The site on this Pseudomonas single-stranded DNA-binding protein posed a problem of mixed chemistry. Its strands and loops offered small hydrophobic patches scattered among lysines, polar side chains and exposed backbone, so a binder had to cover the nonpolar surface without stripping water from polar groups it could not satisfy.

Target sequence: MELKVEVEGIKKSGVSKSNTPYFILACYVVLPGVKHPQACDLFSDKALNPGTYDVPAAFSIKENRPHFELKLSEAKGSKIGQAA

Starting nanobody (VHH): QVQLVESGGGLVQAGDSLRLSCAASGLTLSYGAVGWFRQAPGREREFVASILGPRDDTYGTDSVKGRFAISRDNAKNTMYLQMNSLKPEDTAVYYCAAQGPGPGRGGYDYWGQGTQVTVSS

In silico complex, binder last:
Amino acid sequence: MELKVEVEGIKKSGVSKSNTPYFILACYVVLPGVKHPQACDLFSDKALNPGTYDVPAAFSIKENRPHFELKLSEAKGSKIGQAA
Amino acid sequence: QVQLVESGGGLVQAGDSLRLSCAASGLTLSYGAVGWFRQAPGREREFVASILGPRDDTYGTDSVKGRFAISRDNAKNTMYLQMNSLKPEDTAVYYCAAQGPGPGRGGYDYWGQGTQVTVSS
């Protein structure tokens, strides 16, 4: 399934031990069954431009616990965040 | 189309300084990650330094810390690498690299053609 994620901008950035960049993105996520977008900080290995994205989401059990994952690397930008 | 063009390389003596430039077109360098890599003959390409926008946090590999400084001029859409106290082991082709906008795998999407830096002893 896909969730709409609105990226507001970069909250934090850094470089990993392997010298690869990472970013903490300030976002709003539209959750199923929740009327208003919810504020959320999301990890990304790319600096996504501000805008709205369709992001694949997965639910699983990891270490005997419910796990929810937003796959930002597989996101697709909506036309709102890009020039036509 | 995105282009990254390095300049400022050359032949210098050990202890000298050089400033490399990376001019970008088709991509704004002020957002996300931009960096310098280098490759010496017979060796793998290695990370040198990066600057992460918009906050401009800088990072450098241990062998260049204290000697190289990365910076950016947003008005010119150009990144710089100031290389001081150059050593023969800094001899390499230096590449500018930048992340593209939008989703995808991490790492750097765009690469320049490189500029040669040669440091004689």
């Amino acid at each position: 399934m896909e969730l709409k994620v609105e990226v507001e901008g970069i909250k934090k950035s850094g470089v990993s031990k392997s010298n690869t960049p990472y970013f903490i993105l300030a976002c709003y996520v539209v959750l199923p069954g929740v009327k208003h977008p919810q504020a959320c900080d999301l990890f990304s290995d790319k600096a996504l431009n501000p805008g709205t994205y369709d992001v694949p989401a997965a639910f699983s059990i990891k270490e005997n616990r419910p796990h929810f994952e937003l796959k930002l690397s597989e996101a697709k930008g909506s036309k709102i965040g890009q020039a036509a | 189309q995105v282009q990254l063009v390095e300049s400022g390389g050359g032949l210098v003596q050990a202890g000298d300084s050089l400033r490399l430039s990376c001019a970008a077109s088709g991509l704004t360098l002020s957002y996300g990650a931009v960096g310098w890599f280098r490759q010496a003959p017979g060796r793998e390409r290695e990370f040198v330094a990066s600057i992460l926008g918009p906050r401009d946090d800088t990072y450098g590999t241990d062998s260049v810390k204290g000697r190289f400084a990365i910076s950016r001029d947003n008005a010119k859409n150009t990144m710089y690498l100031q290389m001081n106290s150059l050593k023969p082991e800094d001899t390499a082709v230096y590449y500018c690299a930048a992340q593209g906008p939008g989703p995808g795998r991490g790492g750097y999407d765009y690469w320049g053609q490189g500029t040669q830096v040669t440091v004689s002893s």

Every structure and every effect on binding described here came from a predictive model's assessment of the interface, and none was measured. Numbering is sequential along each chain, not by an antibody scheme.

At the start, binder Tyr31 in CDR1 lay against target Ile10 and the Ala47 to Pro50 loop. CDR2 covered the target strand from Ser13 to Val15, and CDR3 ran past target Asp45 and Lys46 to Tyr53 and Ala75. Each trial modified the parent, meaning the best design up to that point.

## Trial 1: G102T and R105K

G102T and R105K, both in CDR3, were together predicted to impair binding. The backbone of binder Gly102 had hydrogen-bonded to target Lys46, while binder Arg105 only grazed target Asp45 and Lys46. The variant could not be placed reliably, leaving no new contacts to explain the loss. The starting design remained the parent.

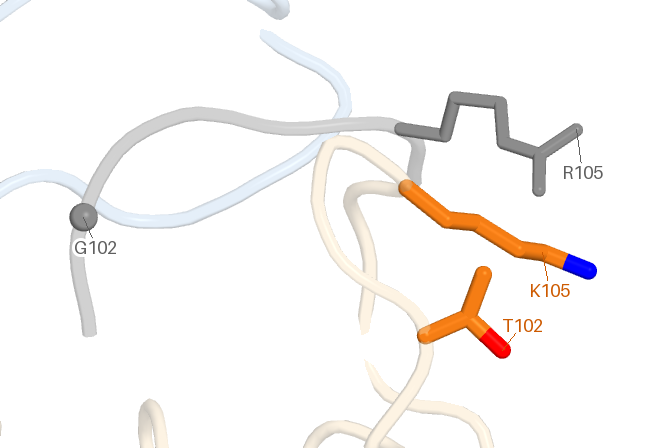
G102T and R105K, with old side chains gray and new ones orange; target residues, blue in close-ups, are too distant to appear here. Throughout, dashed lines are the polar contacts of just the one model drawn; some don't hold up in repeat predictions, and the text doesn't count them.

## Trial 2: L52F and P103W

With L52F in CDR2 and P103W in CDR3, predicted affinity decreased sharply. Binder Leu52 had covered target Ser13, Gly14, Val15, Pro21 and Phe23, and binder Pro103 had rested on target Tyr53 and Ala75. No dependable complex emerged. Either aromatic ring may have been too bulky for its site.

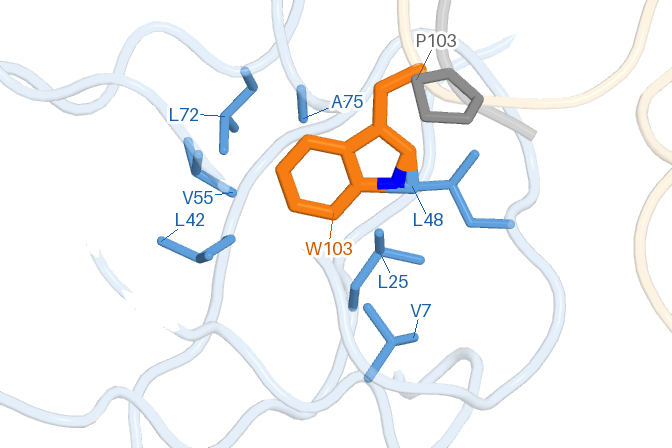
P103W among target residues including Leu42, Leu48, Leu72 and Ala75.

## Trial 3: Y59K and G100A

Y59K in CDR2 with G100A in CDR3 scored above the parent. Binder Tyr59 had lain on target Gly14 and Val15 and hydrogen-bonded to the Ser13 backbone. Lysine kept the Val15 contact but bonded to target Asn19 and the Ser16 backbone, a plausible fit for a nonpolar stem ending in a hydrogen-bond donor. Binder Ala100 preserved the backbone bond to target Lys46, and binder Gly102 gained one to target Ala47. Both replacements were carried forward, their contributions unresolved.

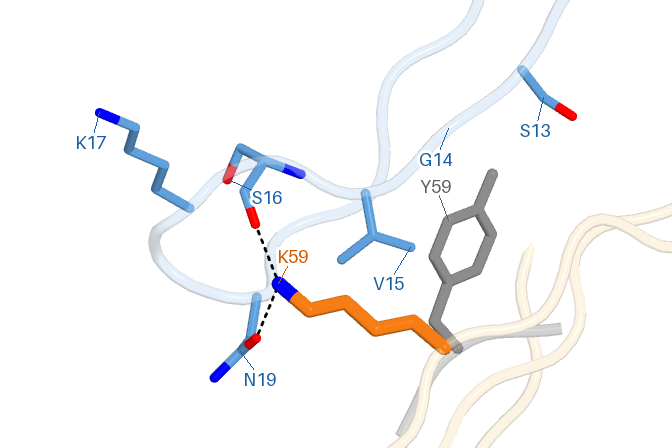
Y59K beside target Ser13 through Lys17 and Asn19.

## Trial 4: K59Y and P101E

The reversion K59Y, paired with P101E in CDR3, was predicted to impair binding. Tyrosine resumed its earlier contacts and gave up the bonds to target Ser16 and Asn19. Binder Pro101 had skirted target Ala47 and Asn49, and glutamate hardly reached Lys46. The salt bridge from binder Asp109 to that lysine disappeared, as did the bond from binder Gly102 to target Ala47, so the reversion may not have been solely responsible.

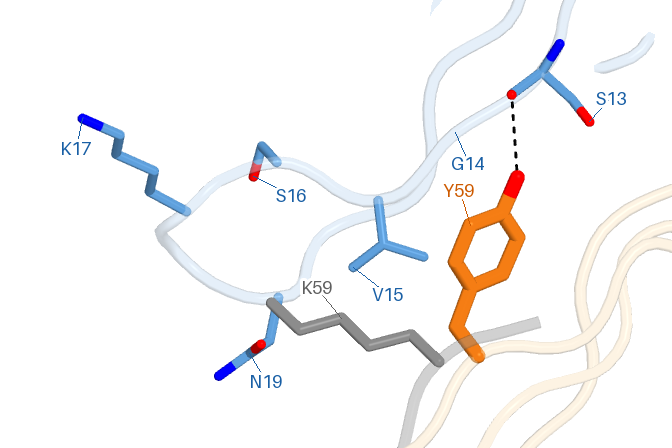
K59Y with target Ser13, Gly14, Val15, Ser16 and Asn19.

## Trial 5: R55H and R105K

Predicted affinity increased with R55H in CDR2 and R105K in CDR3. Binder Arg55 had only brushed target Lys11 to Ser13, whereas histidine packed against Ile10 and Lys11. A compact, largely neutral ring may suit this lysine-rich strand better than a long cation. Binder residue 105 stayed peripheral, making histidine the likelier contributor, though it was not tested alone. Both replacements entered the parent.

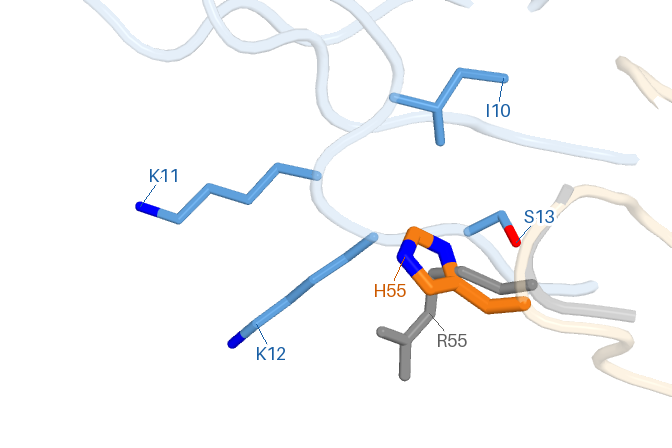
R55H next to target Ile10, Lys11, Lys12 and Ser13.

## Trial 6: L52V and K105M

L52V with K105M scored level with the parent and was not adopted. Valine retained most of leucine's packing, from target Gly14 and Val15 to Pro21 and Phe23, and its backbone bonded to Ser13. Methionine, like lysine, stayed at the fringe of target Lys46. Binder His55 lost target Ile10, and binder Gly106 lost its bond to target Asp45. A smaller branched residue at 52 nevertheless seemed tolerable.

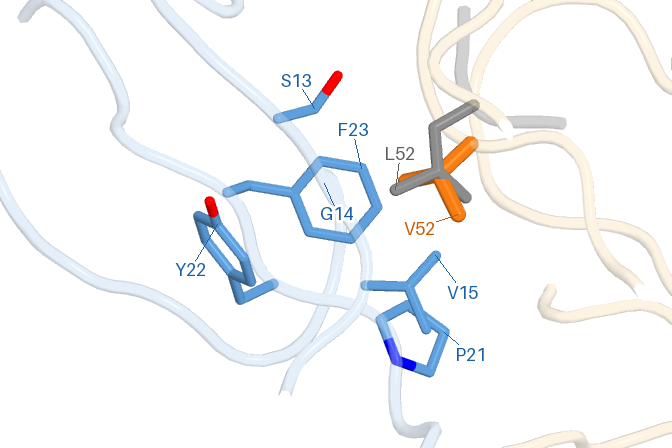
L52V against target Ser13 to Val15 and Pro21 to Phe23.

## Trial 7: L52M and Y108F

Combining L52M with Y108F in CDR3 decreased predicted affinity. Methionine missed target Pro21, which leucine had covered, while phenylalanine met that proline as tyrosine had. Hydrogen bonds from binder Lys59 to target Asn19 and from binder Gly106 to target Asp45 were lost. The flexible methionine may have fitted less snugly, although the missing tyrosine hydroxyl could also have mattered.

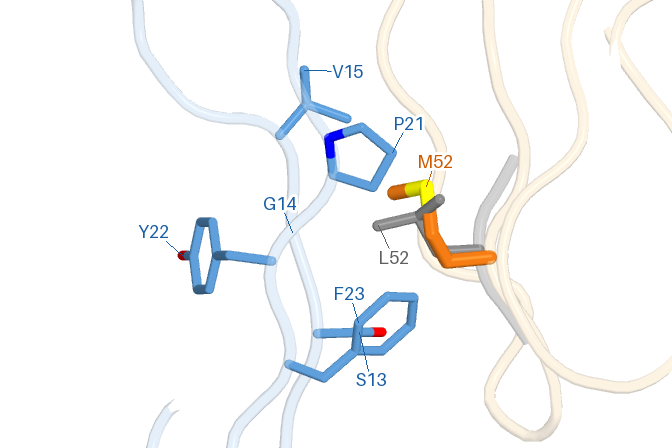
L52M with target Ser13, Gly14, Val15, Pro21 and Phe23.

## Trial 8: S50N and Y108I

The variant carrying S50N in CDR2 and Y108I scored below the parent. Asparagine, like serine, made only glancing contact near target Val15, and isoleucine did not sustain tyrosine's packing on target Pro21. Binder Asp57 also left target Ser13, and binder Gln99 lost its bond to target Ala47. Removing a ring from Pro21 without compensation was a plausible cause.

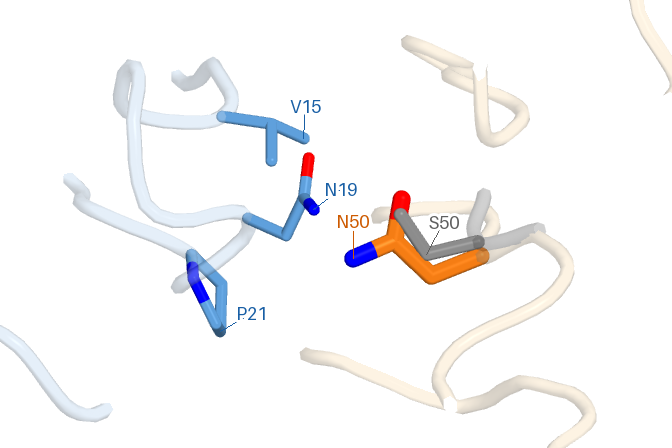
S50N near target Val15, Asn19 and Pro21.

## Trial 9: P103W and Y108M

P103W and Y108M were predicted to impair binding severely. Tryptophan gave up proline's contact with target Tyr53 and lay along Ala75 to Gly77, its backbone bonding to Lys46. Methionine had no lasting hold on target Pro21. Binder Gln99 and Gly102 lost their bonds to target Ala47 and Lys46 respectively, suggesting that CDR3 had shifted to accommodate the larger ring.

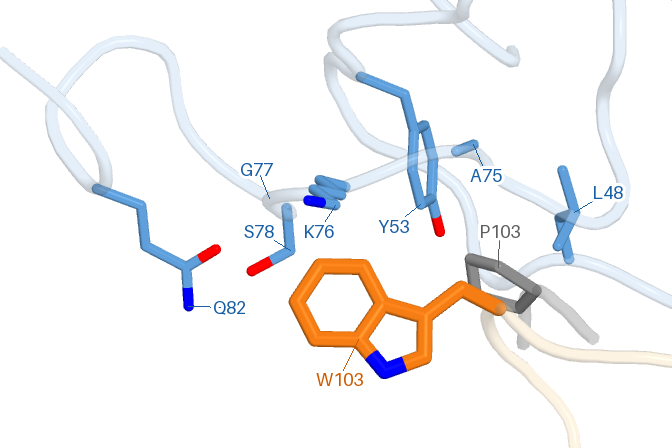
P103W with target Leu48, Tyr53 and Ala75 through Ser78.

## Trial 10: H55K and Y108F

Predicted affinity decreased with H55K and Y108F. Lysine merely skimmed target Ile10 and Lys11, where histidine had packed. Phenylalanine kept target Pro21, but binder Gln99 lost its bond to target Ala47. The result fitted the idea that a long cation at 55 sat poorly beside the target's lysines, although Y108F had now appeared in two losing variants.

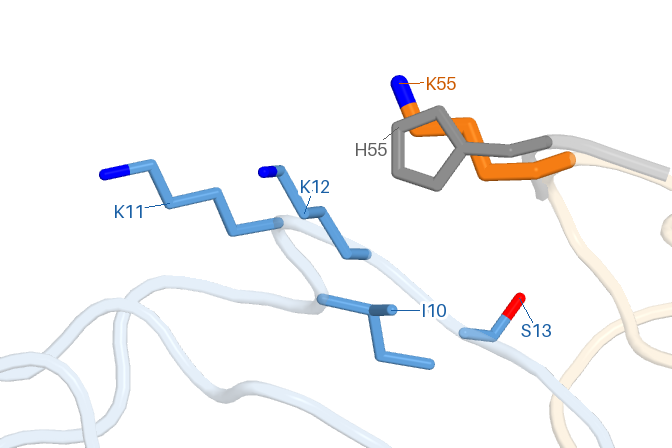
H55K alongside target Ile10 through Ser13.

## Trial 11: G32D and L52D

G32D in CDR1 together with L52D scored far below the parent. Binder Gly32 had sat just within reach of target Ile10, Phe23 and Ala47, and binder Leu52 had covered the adjoining patch. No trustworthy binding arrangement was found. Burying carboxylates against this mostly nonpolar surface probably cost too much in lost hydration.

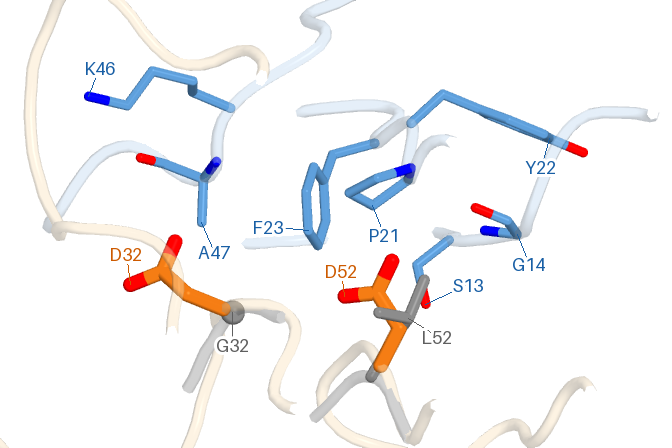
G32D and L52D overlaid on the parent's pose, with target Ser13, Pro21, Phe23, Lys46 and Ala47.

## Trial 12: G53Q and K59R

The CDR2 replacements G53Q and K59R left predicted affinity essentially unchanged, and the parent was retained. Glutamine, like glycine, scarcely met target Ile10 and Phe23. Arginine reproduced lysine's contacts with target Val15, Ser16 and Asn19 and added a bond to the Val15 backbone, suggesting that either long donor could serve. Elsewhere, binder Asp57 lost target Ser13 and binder Gln99 lost target Ala47.

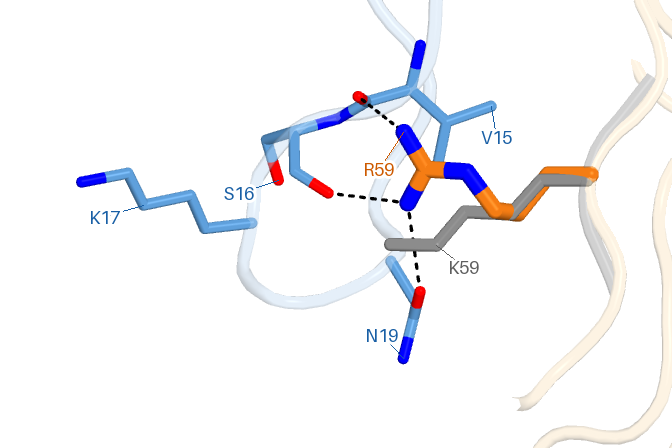
K59R beside target Val15, Ser16, Lys17 and Asn19.

## Trial 13: P101N, G102T and Y108W

P101N, G102T and Y108W, all in CDR3, were predicted to improve binding. Where binder Pro101 had made little contact, asparagine packed on target Ala47 and Leu48 and formed a backbone-to-backbone hydrogen bond with Asn49. Replacing proline frees the backbone and restores its amide hydrogen, which may have allowed this pairing.

Binder Thr102 kept the bond to target Lys46 but not to Ala47, and binder Trp108 kept a ring on target Pro21. Binder Tyr31 gained packing on target Gly9 and Pro50, while binder Gln99 released target Lys46 and Ala47. All three replacements were carried forward, with none individually credited. G102T had also been in the losing pair of trial 1, so its effect may have depended on its neighbours.

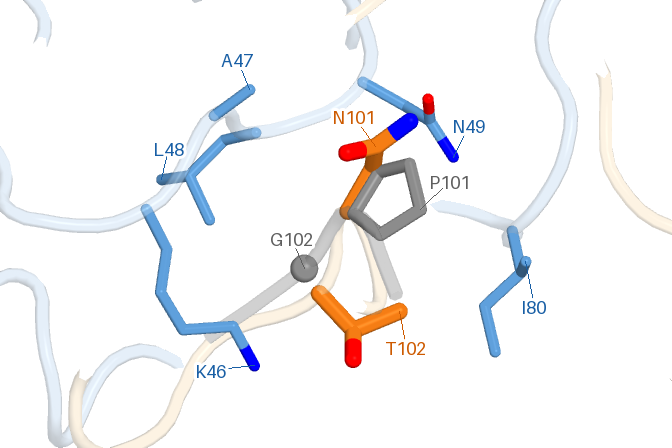
P101N and G102T along target Lys46 through Asn49.

## Trial 14: A100F, P103Y and G104D

A large decrease in predicted affinity followed A100F, P103Y and G104D. In the parent, the backbones of binder Ala100 and Gly104 bonded to target Lys46 and Ser73 respectively, and binder Pro103 nestled against target Leu48, Tyr53 and Ala75. The variant's placement was too uncertain to interpret. Added bulk and altered backbone preferences may have distorted the loop.

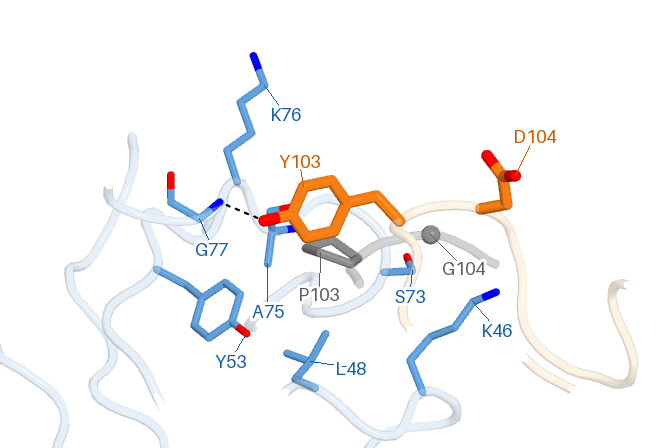
P103Y and G104D with target Lys46, Leu48, Tyr53, Ser73 and Ala75.

## Trial 15: P103G and G106Q

P103G with G106Q scored far below the parent. Glycine bonded to target Lys46 through its backbone but supplied none of proline's packing. Glutamine leaned on target Asp45, where binder Gly106 had made a backbone hydrogen bond. Binder Lys105 gained a bond to target Lys46, but binder Ala100 lost its own, and binder Asn101 left target Ala47. Both larger and smaller residues at 103 had now accompanied large losses, suggesting that proline's size and rigidity mattered.

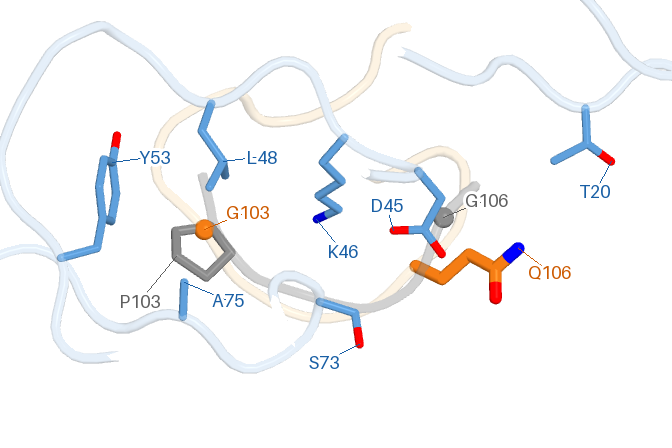
P103G and G106Q near target Asp45, Lys46, Leu48, Tyr53 and Ala75.

## Trial 16: L52Y and H55Y

The pair L52Y and H55Y was predicted to impair binding greatly. Binder Tyr52 touched the same target residues as leucine, while binder Tyr55 lost histidine's close fit on target Ile10 and Lys11. Binder Lys59 also lost its bond to target Ser16. The larger rings may have displaced CDR2, but the contacts did not fully explain so large a drop.

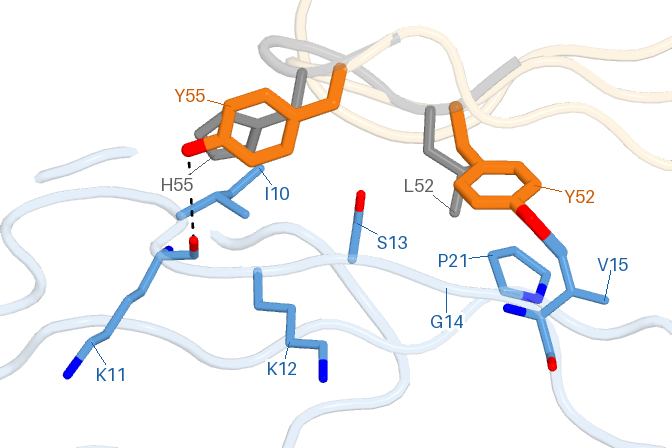
L52Y and H55Y with target Ile10 through Val15 and Pro21.

## Trial 17: Y31R and S50Y

Predicted affinity decreased steeply with Y31R in CDR1 and S50Y in CDR2. Arginine kept the bond to the target Leu48 backbone and added one to Asn49, but of tyrosine's broad footprint it packed only on Ile10 and Pro50. Binder Tyr50 engaged target Val15, Asn19 and Pro21, yet binder Leu52 lost Val15 and binder His55 came away from its strand. Either the reduced CDR1 packing or crowding in CDR2 could have been responsible.

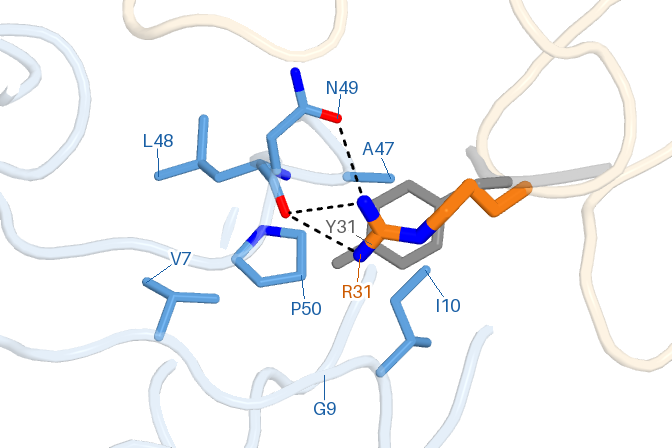
Y31R amid target Gly9, Ile10 and Ala47 through Pro50.

## Trial 18: D57R and K105R

D57R in CDR2 and K105R in CDR3 scored below the parent. Binder Asp57 had hydrogen-bonded to target Ser13, which arginine only grazed, and binder residue 105 remained marginal. Binder His55 lost its packing on target Ile10 and Lys11. Reversing a charge near the target's lysines may have loosened this part of CDR2.

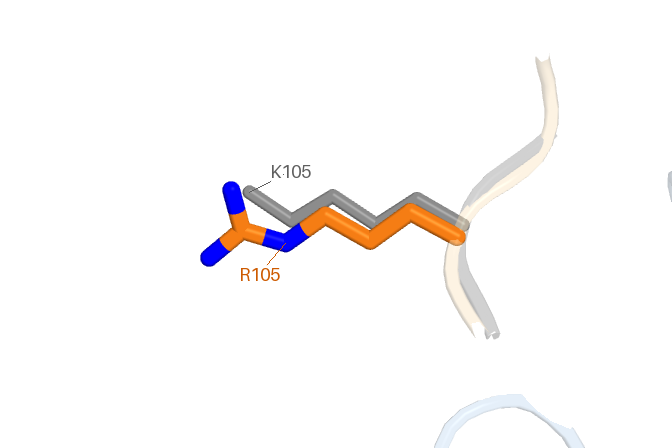
K105R, with no target residue near enough to be drawn.

## Trial 19: S50W and W108L

S50W with W108L was predicted to leave binding about the same, and the parent stood. Leucine lost the contact with target Pro21, but binder Trp50, unlike serine, covered Pro21 and Val15 and bonded to the target Asn19 backbone. Binder Ala33 also gained target Phe23. One tryptophan may have compensated for the other by reaching the same proline from a different loop.

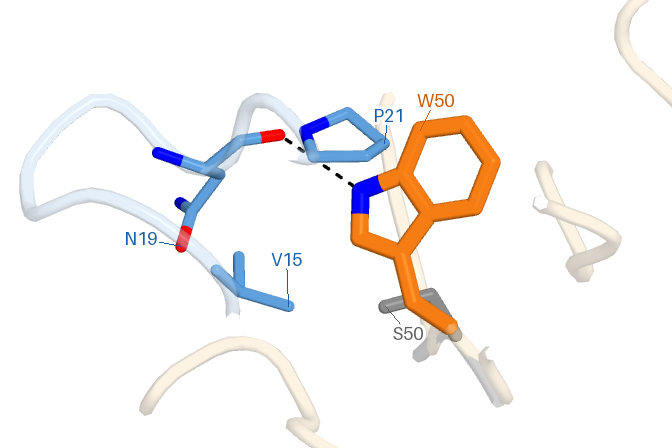
S50W beside target Val15, Asn19 and Pro21.

## The resulting design and the target's preferences

The best design was the one from trial 13: QVQLVESGGGLVQAGDSLRLSCAASGLTLSYGAVGWFRQAPGREREFVASILGPHDDTKGTDSVKGRFAISRDNAKNTMYLQMNSLKPEDTAVYYCAAQANTPGKGGWDYWGQGTQVTVSS

It carried R55H, Y59K, G100A, P101N, G102T, R105K and Y108W. It scored far above the starting design, and its interface was predicted with moderate confidence.

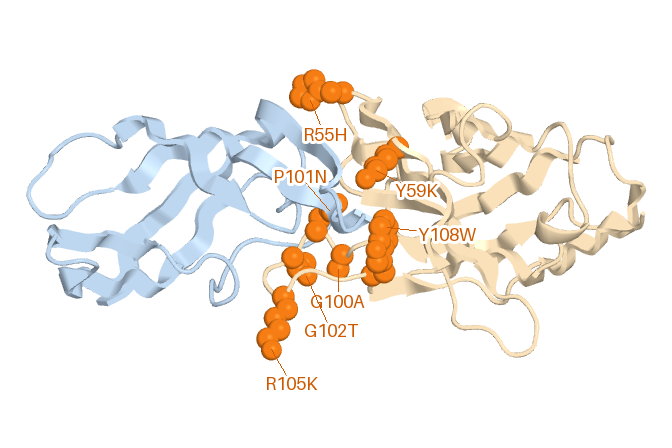
The final complex, with the target pale blue, the binder pale orange and side chains differing from the start as orange spheres.

Because replacements always came in groups, the preferences at single positions were inferences. The predictions favored a binder anchored by Tyr31 across target Ile10 and the Ala47 to Pro50 loop, a branched aliphatic residue at 52 on target Val15, Pro21 and Phe23, and Pro103 against target Leu48, Tyr53 and Ala75. They also favored a ring on target Pro21, supplied by tryptophan or tyrosine at binder position 108, or possibly by tryptophan at 50.

Around those anchors, the preferred binder had His55 on target Ile10 and Lys11, Asp57 at target Ser13, and lysine or arginine at 59 reaching target Ser16 and Asn19. Its CDR3, including Asn101, offered backbone hydrogen bonds to target Asp45, Lys46, Asn49 and Ser73, with binder Asp109 pairing with that lysine. The predictions disfavored binders with aromatic or acidic residues at 52, long cations at 55 or 57, or arginine at 31, and every variant that gave up Pro103.